Side-chain edits in a minibinder against a TetR family transcriptional regulator

The target is a TetR family transcriptional regulator.

Target sequence: MKFVSRKQKAASKMDSMEQTLETTKQENVTRILDAAERLFKHYGYTKTNVADIARDLGMSPANIYRFFSSKADIHQALARRMLEASQAVALENARRPVSATERIRDHFLQQHRITVETFLHENKVHEMVVIAIEEQWGAVQDHIEKMRVIVAGLIREGIETGEFREQNPDVAAECCCSSMVVLCHPQIVAECLVENRHSTPADIVEFVLHALK

Starting minibinder sequence: MDEFDAVLELVKAGGDPDELAKFLLLLAAFTPNPYFLYGSYIAAYYIKKPKDPEKGIKVFEKFKKKYLEKKKKKS

Modelled complex:
Amino acid sequence: MKFVSRKQKAASKMDSMEQTLETTKQENVTRILDAAERLFKHYGYTKTNVADIARDLGMSPANIYRFFSSKADIHQALARRMLEASQAVALENARRPVSATERIRDHFLQQHRITVETFLHENKVHEMVVIAIEEQWGAVQDHIEKMRVIVAGLIREGIETGEFREQNPDVAAECCCSSMVVLCHPQIVAECLVENRHSTPADIVEFVLHALK
Amino acid sequence: MDEFDAVLELVKAGGDPDELAKFLLLLAAFTPNPYFLYGSYIAAYYIKKPKDPEKGIKVFEKFKKKYLEKKKKKS
């Protein structure tokens, strides 16, 4: 039978309260970013104010400001979250226990589907993304390079297994990613891709995969 | 005259905003240069949607400057 001292019990309660407060802060941050994403996509970044976000959540603007100093700070955090989510999808796919060919195919089709789902239906989402690219160009460049490195790793694995011919995997990855711009460029997908095309997204991906062989 | 200057001259010459934006997107699809690619995306957005070609020019010039600064660091 163990005695728990008042000091150990008080310390354990303090640790539990600290964890609860951090979880509540993270939950409020997530709620604010979720509301901002909906409102920026629907009404546009310029036309959405902190007061609109607060009203959507049933919070005061002052309560929002406890978590974010400005609309620009909310937007910056949202943009980082969106880049990280896209990277997580790509990394999870890259870890799958299937061929390098299958993982490269699925990588580009997943990125195309995300682009279609994000940009096809709402003109106002482009404003949010354009501002993020303009204001956070360094983070966008890092994201582009990370995606190229993932594809280069998959190509390298395919070379090692004999799926692909001997070649420079960094160069081949750049060629693959550049060739896929037509499937993954937000405005091309939104305004140009669906018109008068004989090829499907899958046809284009198979063409690029064949070039690796 | 580099690829940025050629596009800037064309945008400044004017024309139909929708056709100019489509032309910029077409050119962007054939470049591995991400500064040109995303600079063109932003420029086409401002030319077409808010129909503010002056802002489109300013943003494209900003991306040209970022590219040239990167090239100088490599040399």
């Amino acid at each position: 039978m163990k005695f728990v001292s008042r000091k150990q019990k008080a310390a354990s309660k303090m640790d539990s309260m600290e964890q609860t407060l951090e979880t509540t802060k993270q939950e409020n941050v997530t709620r604010i970013l979720d509301a901002a994403e909906r409102l920026f996509k629907h009404y546009g970044y310029t036309k959405t104010n902190v007061a609109d976000i607060a009203r959507d959540l049933g919070m005061s603007p002052a309560n929002i400001y406890r978590f974010f100093s400005s609309k620009a700070d909310i937007h910056q955090a949202l943009a980082r979250r969106m880049l990280e989510a896209s990277q997580a999808v790509a990394l999870e796919n890259a870890r799958r226990p299937v061929s390098a060919t299958e993982r490269i195919r699925d990588h580009f089709l997943q990125q195309h589907r995300i682009t279609v789902e994000t940009f096809l239906h709402e003109n106002k989402v482009h404003e949010m993304v354009v501002i993020a690219i303009e204001e956070q160009w360094g983070a966008v460049q890092d994201h582009i390079e990370k995606m190229r490195v993932i594809v280069a790793g998959l190509i390298r694995e395919g070379i090692e297994t004999g799926e692909f011919r001997e070649q420079n995997p960094d160069v081949a990855a750049e060629c693959c990613c550049s060739s896929m711009v037509v499937l993954c460029h937000p405005q091309i997908v939104a305004e140009c891709l669906v018109e008068n095309r004989h090829s499907t997204p899958a046809d284009i991906v198979e063409f690029v995969l064949h070039a690796l062989k | 005259m580099d690829e940025f200057d050629a596009v800037l001259e064309l945008v400044k010459a004017g024309g139909d905003p929708d056709e100019l934006a489509k032309f910029l997107l077409l050119l962007a699809a054939f470049t591995p240069n991400p500064y040109f690619l995303y600079g063109s995306y932003i420029a086409a957005y401002y030319i077409k949607k808010p129909k503010d070609p002056e802002k489109g020019i300013k943003v494209f010039e900003k991306f040209k400057k970022k590219y040239l600064e990167k090239k100088k660091k490599k040399s």

Every structure and outcome described here is a computational prediction, and none has been confirmed by experiment.

1. Phe63Asp, in binder helix 4, comes out behind the starting design in the prediction. The phenylalanine rests against target Ile133 and Trp137, whereas the candidate cannot be placed reliably on the target. A short, charged side chain is probably a poor match for these nonpolar partners. The starting design remains the current lead.

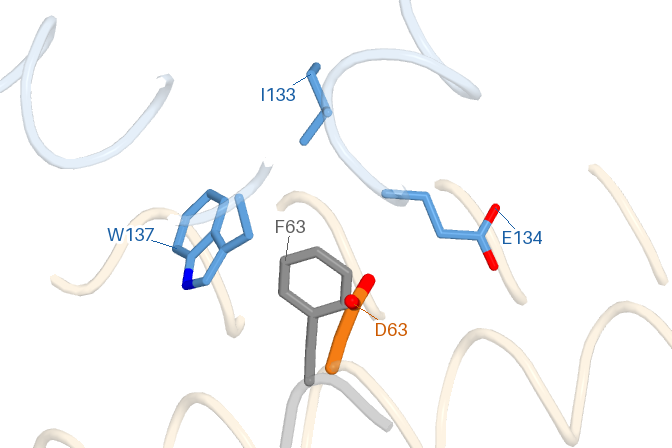
Phe63Asp overlaid on the earlier design's pose, with the old side chain in gray, the new one in orange, and target Ile133, Glu134 and Trp137 in blue. Throughout, dashed lines are the polar contacts of just the one model drawn; the text goes by what most predictions agree on, which may be fewer bonds.

2. Pro34Tyr/Tyr35Gln/Lys49Tyr, all in helix 3, is predicted to be deleterious and is dropped. In the current lead, Tyr35 lies against target Trp137 and hydrogen-bonds to Gln141, while Pro34 and Lys49 only graze the target. Losing the ring at position 35 is a plausible cost, but the candidate's pose is uncertain and the edits cannot be separated.

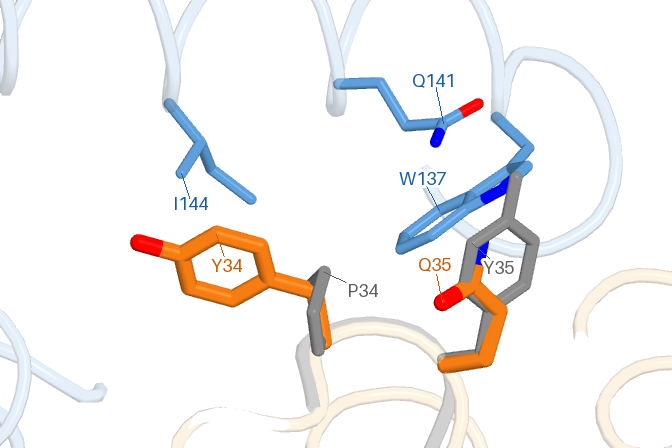
Pro34Tyr/Tyr35Gln with target Trp137, Gln141 and Ile144.

3. Tyr45Thr, in helix 3, gives a poorer predicted binder and is not kept. The tyrosine spans target His126, Glu127 and Val130, and without it no dependable pose emerges. Threonine retains a hydroxyl but is presumably too short to cover the same surface.

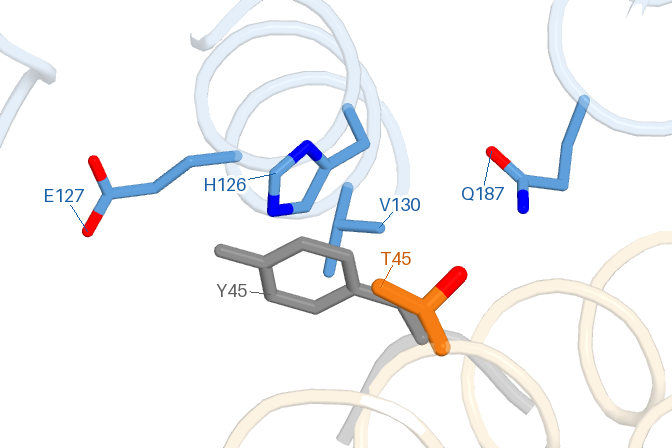
Tyr45Thr with target His126, Glu127, Val130 and Gln187.

4. Tyr35Met/Tyr45Lys/Phe63Trp, across helices 3 and 4, is expected to be a weaker binder, and the current lead stands. The edits replace the rings that meet target Trp137 and Gln141 (Tyr35), His126, Glu127 and Val130 (Tyr45), and Ile133 and Trp137 (Phe63). The new contacts are unresolved, although candidate 3 makes the loss of Tyr45 a likely contributor.

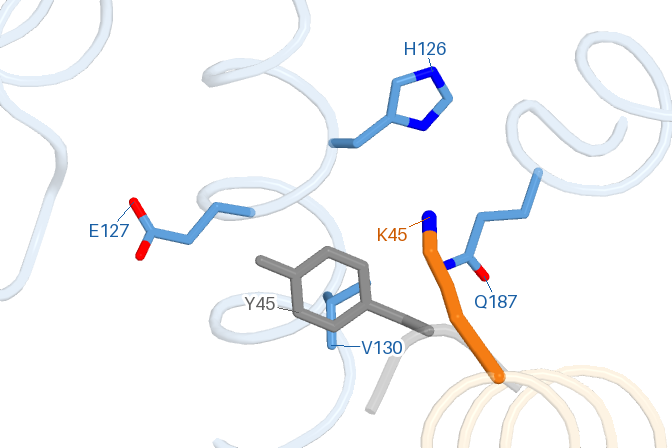
Tyr45Lys with target His126, Glu127, Val130 and Gln187.

5. Pro32Ile/Pro34Val/Leu37Met/Tyr45His, in helix 3 and the preceding loop, falls behind in the prediction and is set aside. The prolines make only marginal contact, while Leu37 sits against target Val181 and His185. With no trustworthy pose for the candidate, one can only suspect that the smaller, more polar histidine does not reproduce the packing of Tyr45.

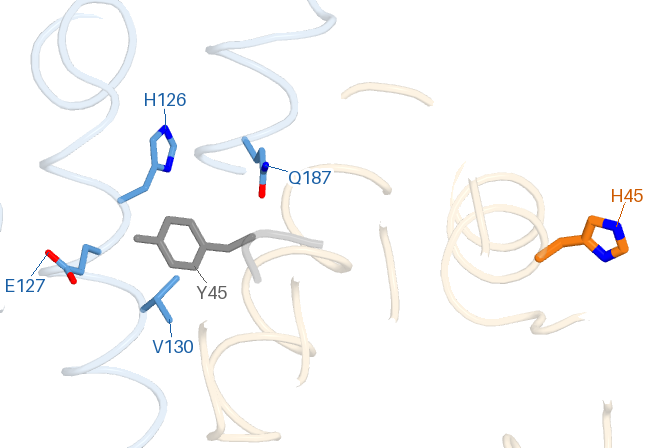
Tyr45His overlaid on the earlier design's pose, with target His126, Glu127, Val130 and Gln187.

6. Tyr38Val, in helix 3, is predicted to be deleterious and is discarded. Tyr38 covers a hydrophobic patch formed by target Ile133, Trp137 and Ile144, whereas the valine candidate has no well-defined placement. Since valine is itself hydrophobic, the position appears to need the reach or flat face of a ring.

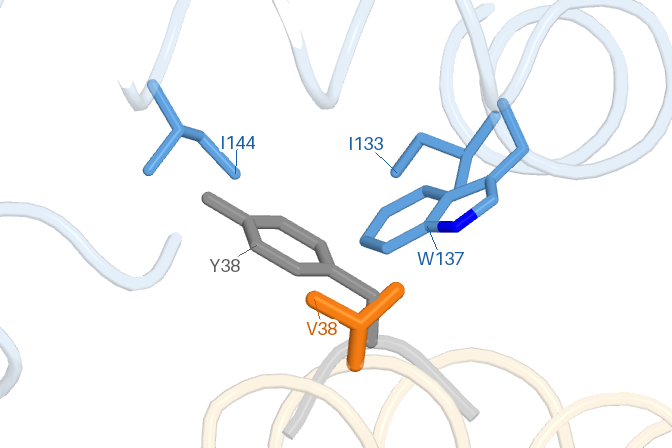
Tyr38Val with target Ile133, Trp137 and Ile144.

7. Tyr38Phe/Lys49Ile/Phe63Trp, in helices 3 and 4, is predicted to be neutral, leaving the current lead in place. Phe38 still meets target Ile133, Trp137 and Ile144, and Trp63 still meets Ile133 and Trp137, while Ile49 has no lasting partner. Elsewhere, binder Leu25 gains target Glu191 and binder Leu37 loses target His185. Both aromatic positions seem to tolerate another ring, and the Tyr38 hydroxyl looks dispensable.

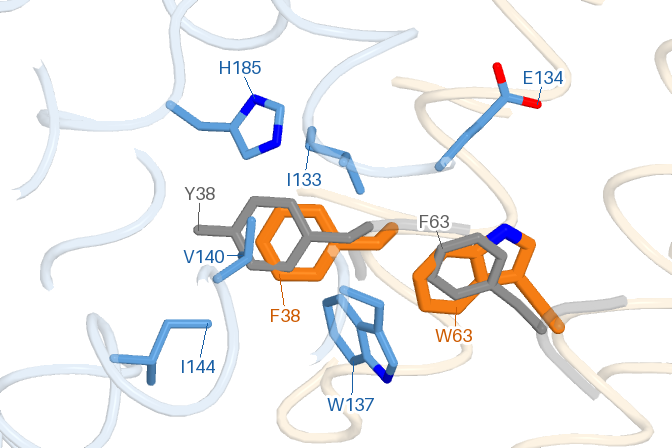
Tyr38Phe/Phe63Trp with target residues including Ile133, Trp137 and Ile144.

8. Leu37Val, in helix 3, comes out ahead in the prediction and becomes the current lead. Leucine contacts target Val181 and His185, whereas valine keeps only Val181. The gain belongs to this edit alone, yet the contacts do not explain it. A smaller side chain may let its neighbors settle more easily against the target.

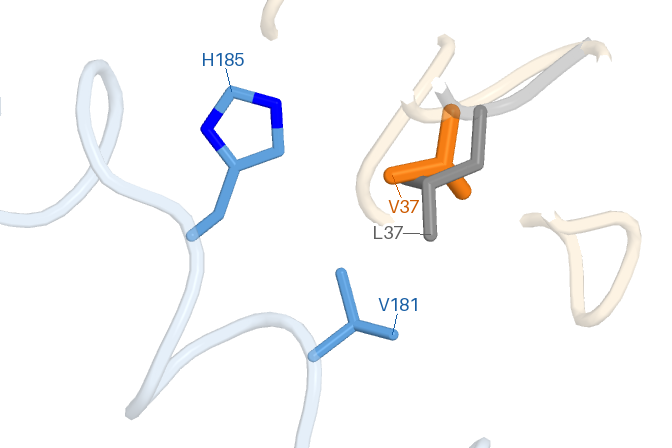
Leu37Val with target Val181 and His185.

9. Leu26Arg/Thr31Ser/Lys49Asn, in helix 2, the following loop and helix 3, comes out about level in the prediction and is not adopted. None of these positions touches the target consistently, before or after editing, which probably explains why even changes of charge matter little.

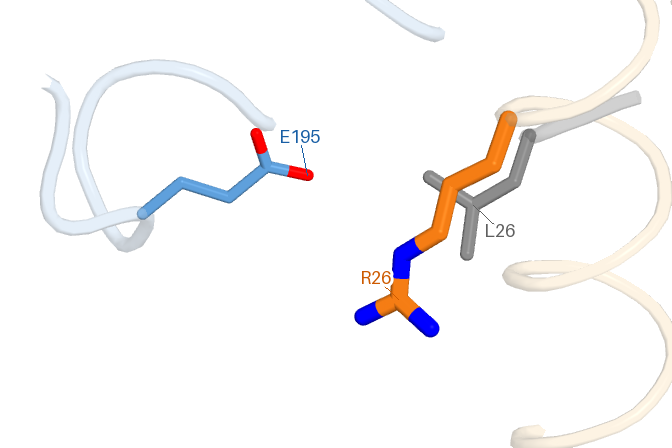
Leu26Arg with target Glu195.

10. Leu25Arg/Lys48Ile/Val59Tyr, in helices 2, 3 and 4, is a far poorer predicted binder and is dropped. In the current lead, Leu25 leans on target Gln187, Lys48 forms a salt bridge with target Glu191, and Val59 meets target Glu134. Isoleucine cannot form that bridge, and the larger arginine and tyrosine may crowd the interface, but the pose is too uncertain to assign a cause.

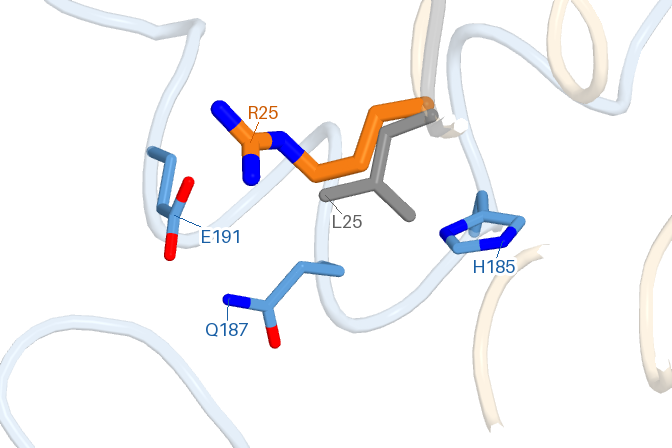
Leu25Arg overlaid on the earlier design's pose, with target His185, Gln187 and Glu191.

11. Lys55Arg/Phe60Leu/Glu61Lys, all in helix 4, is predicted to be beneficial, and the three edits are carried forward. None of the original residues has a steady target partner. Of their replacements, only Arg55 brushes target Glu134, and binder Tyr46 loses its contact with target Val130. A more positive helix might suit the nearby glutamate, although these contacts explain little of the gain.

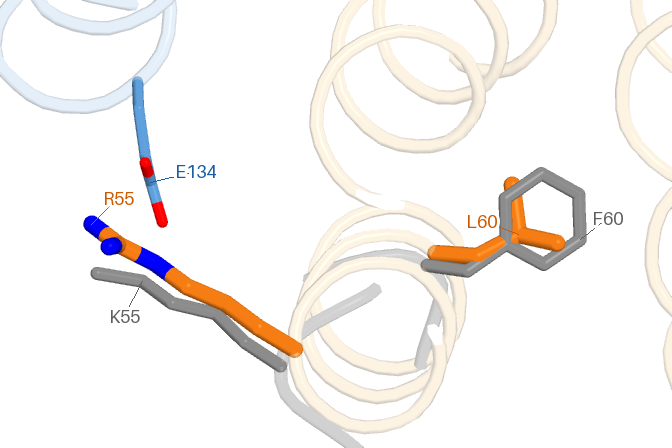
Lys55Arg/Phe60Leu with target Glu134.

12. Phe30Leu/Pro34Ile/Ile42Val/Lys49Asn, in helices 2 and 3, is expected to be a stronger binder and takes over as the current lead. Ile34 packs against target Trp137 and Ile144, which proline scarcely reaches, and Val42 preserves the contacts with target Val130, Ile133 and Glu134. Leu30 and Asn49 have no stable partners, and binder Val37 loses target Val181. Fuller coverage of the hydrophobic patch by Ile34 is an attractive explanation, though no candidate isolates it.

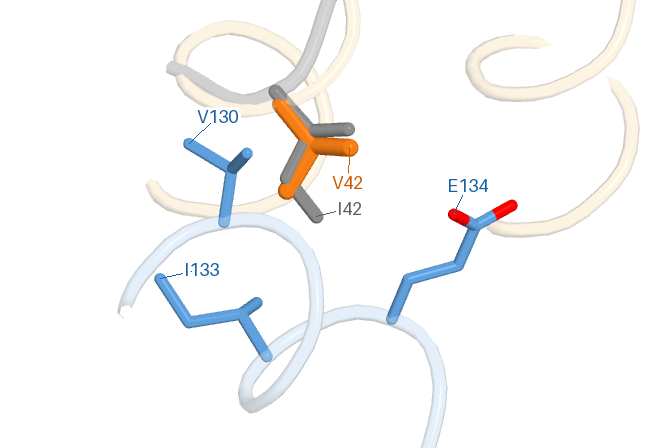
Ile42Val with target Val130, Ile133 and Glu134.

13. Pro50Lys, in the loop after helix 3, leaves the prediction essentially unchanged and is not retained. Proline has no regular target contact, and lysine only just reaches target Glu127. Binder Tyr38 and Tyr41 pick up target Val140 and Val129, respectively, while binder Lys62 loses a salt bridge with target Glu134. These changes may offset one another.

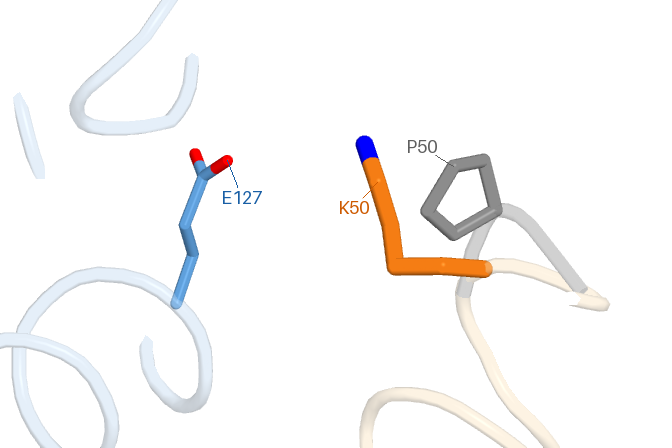
Pro50Lys with target Glu127.

14. Val7Ala/Leu26Arg/Lys66Leu, in helices 1, 2 and 4, yields a better predicted binder, which becomes the current lead. Positions 7 and 26 still make no persistent contact. Leu66 lies against target Trp137 as lysine does, and may suit the indole better because it offers hydrocarbon surface without a charge. Binder Lys62 also trades its salt bridge with target Glu134 for a hydrogen bond to that residue's backbone, so the source of the gain remains open.

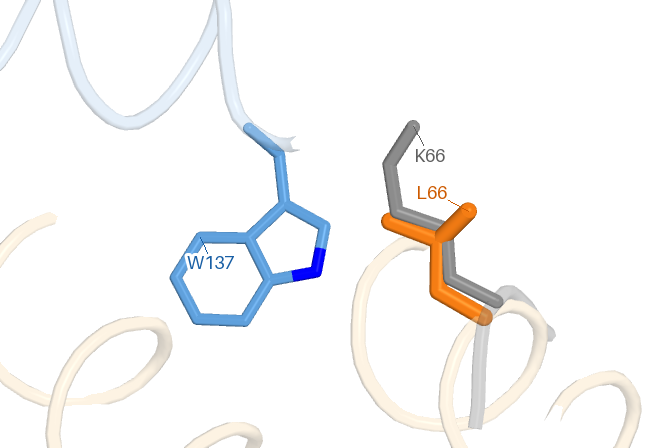
Lys66Leu with target Trp137.

15. Tyr41His/Tyr45His/Phe63Tyr, in helices 3 and 4, comes out far behind in the prediction and is discarded. In the current lead, Tyr41 hydrogen-bonds to target His126 and nestles among His126, Val130, Ile133, His185, Pro186 and Gln187. Tyr45 covers the adjoining surface, and Phe63 meets target Ile133 and Trp137. The candidate has no reliable pose. The histidines probably underfill the tyrosine sites, though a cost from the added hydroxyl at position 63 cannot be excluded.

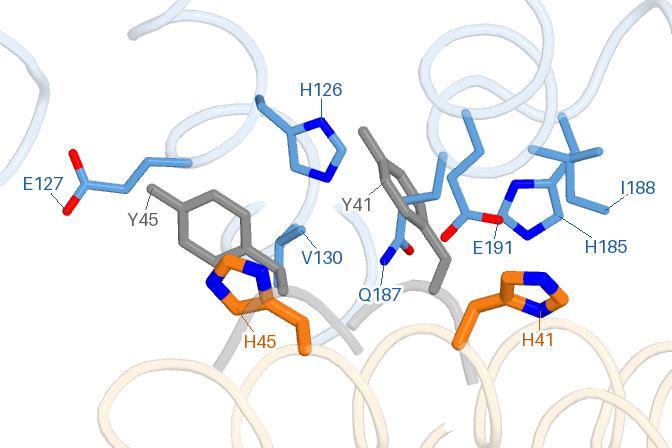
Tyr41His/Tyr45His with target residues including His126, Glu127, Val130, His185 and Gln187.

16. With Tyr45Gln, in helix 3, the design is expected to be a much weaker binder, and the current lead stands. Glutamine keeps target His126 and Val130 but loses Glu127. Binder Tyr41 also loses target Pro186, and a new contact between binder Arg26 and target Cys192 does not compensate. Together with candidate 3, this suggests that the broad tyrosine ring supplies packing that smaller polar side chains cannot.

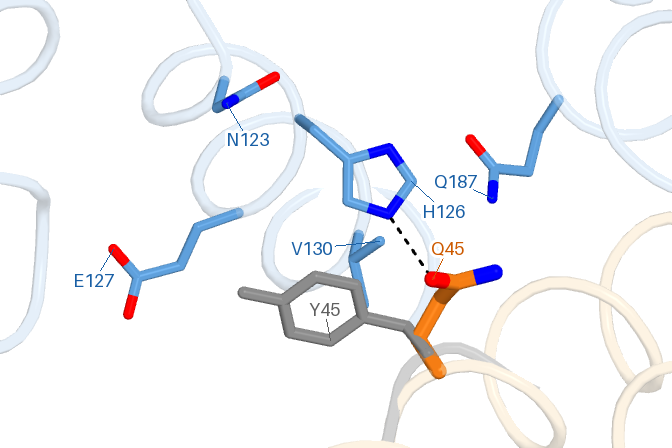
Tyr45Gln with target Asn123, His126, Glu127, Val130 and Gln187.

17. Leu25His/Ala29Met/Asn49Val, in helices 2 and 3, is predicted to be beneficial and is carried forward. Where Leu25 meets only target Gln187, His25 also reaches His185 and Ile188. Met29 packs against target Val182 and Ile188, whereas alanine merely skims Ile188. Position 49 stays without a steady partner, and binder Tyr38 gains target Val140. The broader footprint of helix 2 is the likely benefit, although it cannot be apportioned between the edits.

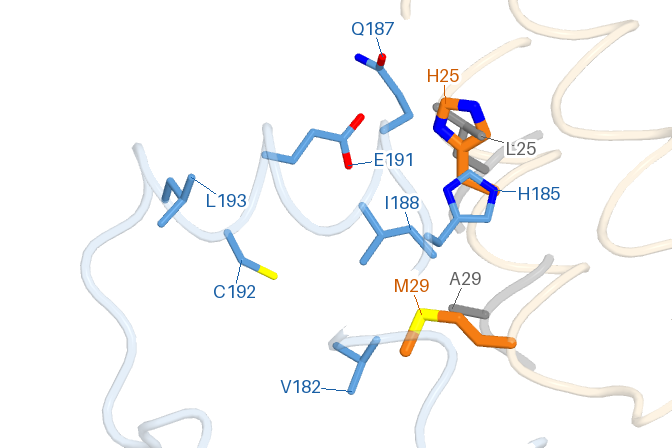
Leu25His/Ala29Met with target residues including Val182, His185, Gln187 and Ile188.

18. His25Leu/Ile34Asp/Tyr38Arg, in helices 2 and 3, is a far poorer predicted binder and is not kept. Leu25 gives up target His185 and Ile188, Asp34 loses target Trp137, and Arg38 loses target Ile133 and Val140. New contacts from binder Tyr41 and Tyr46 to target Val129 and Val130, respectively, do not make up the difference. Placing two charges against the hydrophobic patch is probably costly, and the reversion at position 25 may add to the loss.

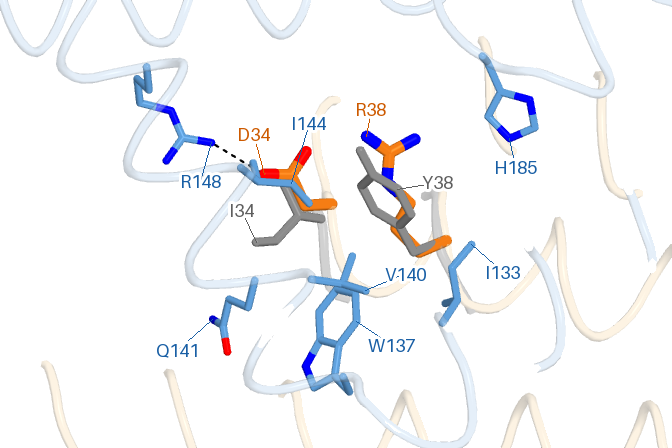
Ile34Asp/Tyr38Arg with target residues including Ile133, Trp137, Val140 and Ile144.

The best design overall is candidate 17, which is a far better predicted binder than the starting design and has a confidently modelled interface. It accumulates the edits of candidates 8, 11, 12, 14 and 17.

Final minibinder sequence: MDEFDAALELVKAGGDPDELAKFLHRLAMLTPNIYFVYGSYVAAYYIKVPKDPERGIKVLKKFKKLYLEKKKKKS

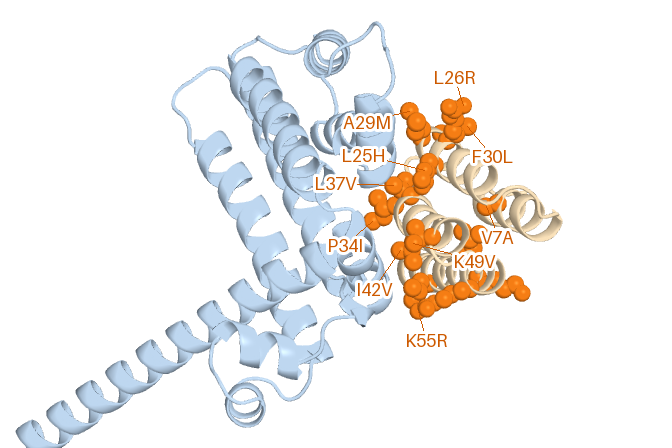
The whole final complex, with the target in pale blue, the binder in pale orange and side chains that differ from the start as orange spheres.

The predictions favor an aromatic face on binder helix 3. Tyr41 bridges the target surfaces around Val130 and His185 while hydrogen-bonding to His126, and Tyr45 covers target His126, Glu127 and Val130. The target's hydrophobic patch of Ile133, Trp137, Val140 and Ile144 is best served by rings at binder positions 38 (tyrosine or phenylalanine) and 63 (phenylalanine or tryptophan), with Tyr35 adding packing and a hydrogen bond to target Gln141.

Around this core, valine is favored over leucine at binder position 37. The other preferences rest on grouped edits: aliphatic residues at 34 and 66 against target Trp137, valine or isoleucine at 42, and His25 and Met29 against the target surface around Ile188. In the final model, binder Tyr46, Arg55 and Lys62 supply polar partners for target Glu134, while binder positions 26, 31, 49 and 50 appear tolerant of change. The predictions argue against replacing Tyr45, shrinking the other central rings, or putting charged residues at binder positions 34, 38 and 63. With less certainty, they also discourage arginine at 25, tyrosine at 59 and the loss of Lys48.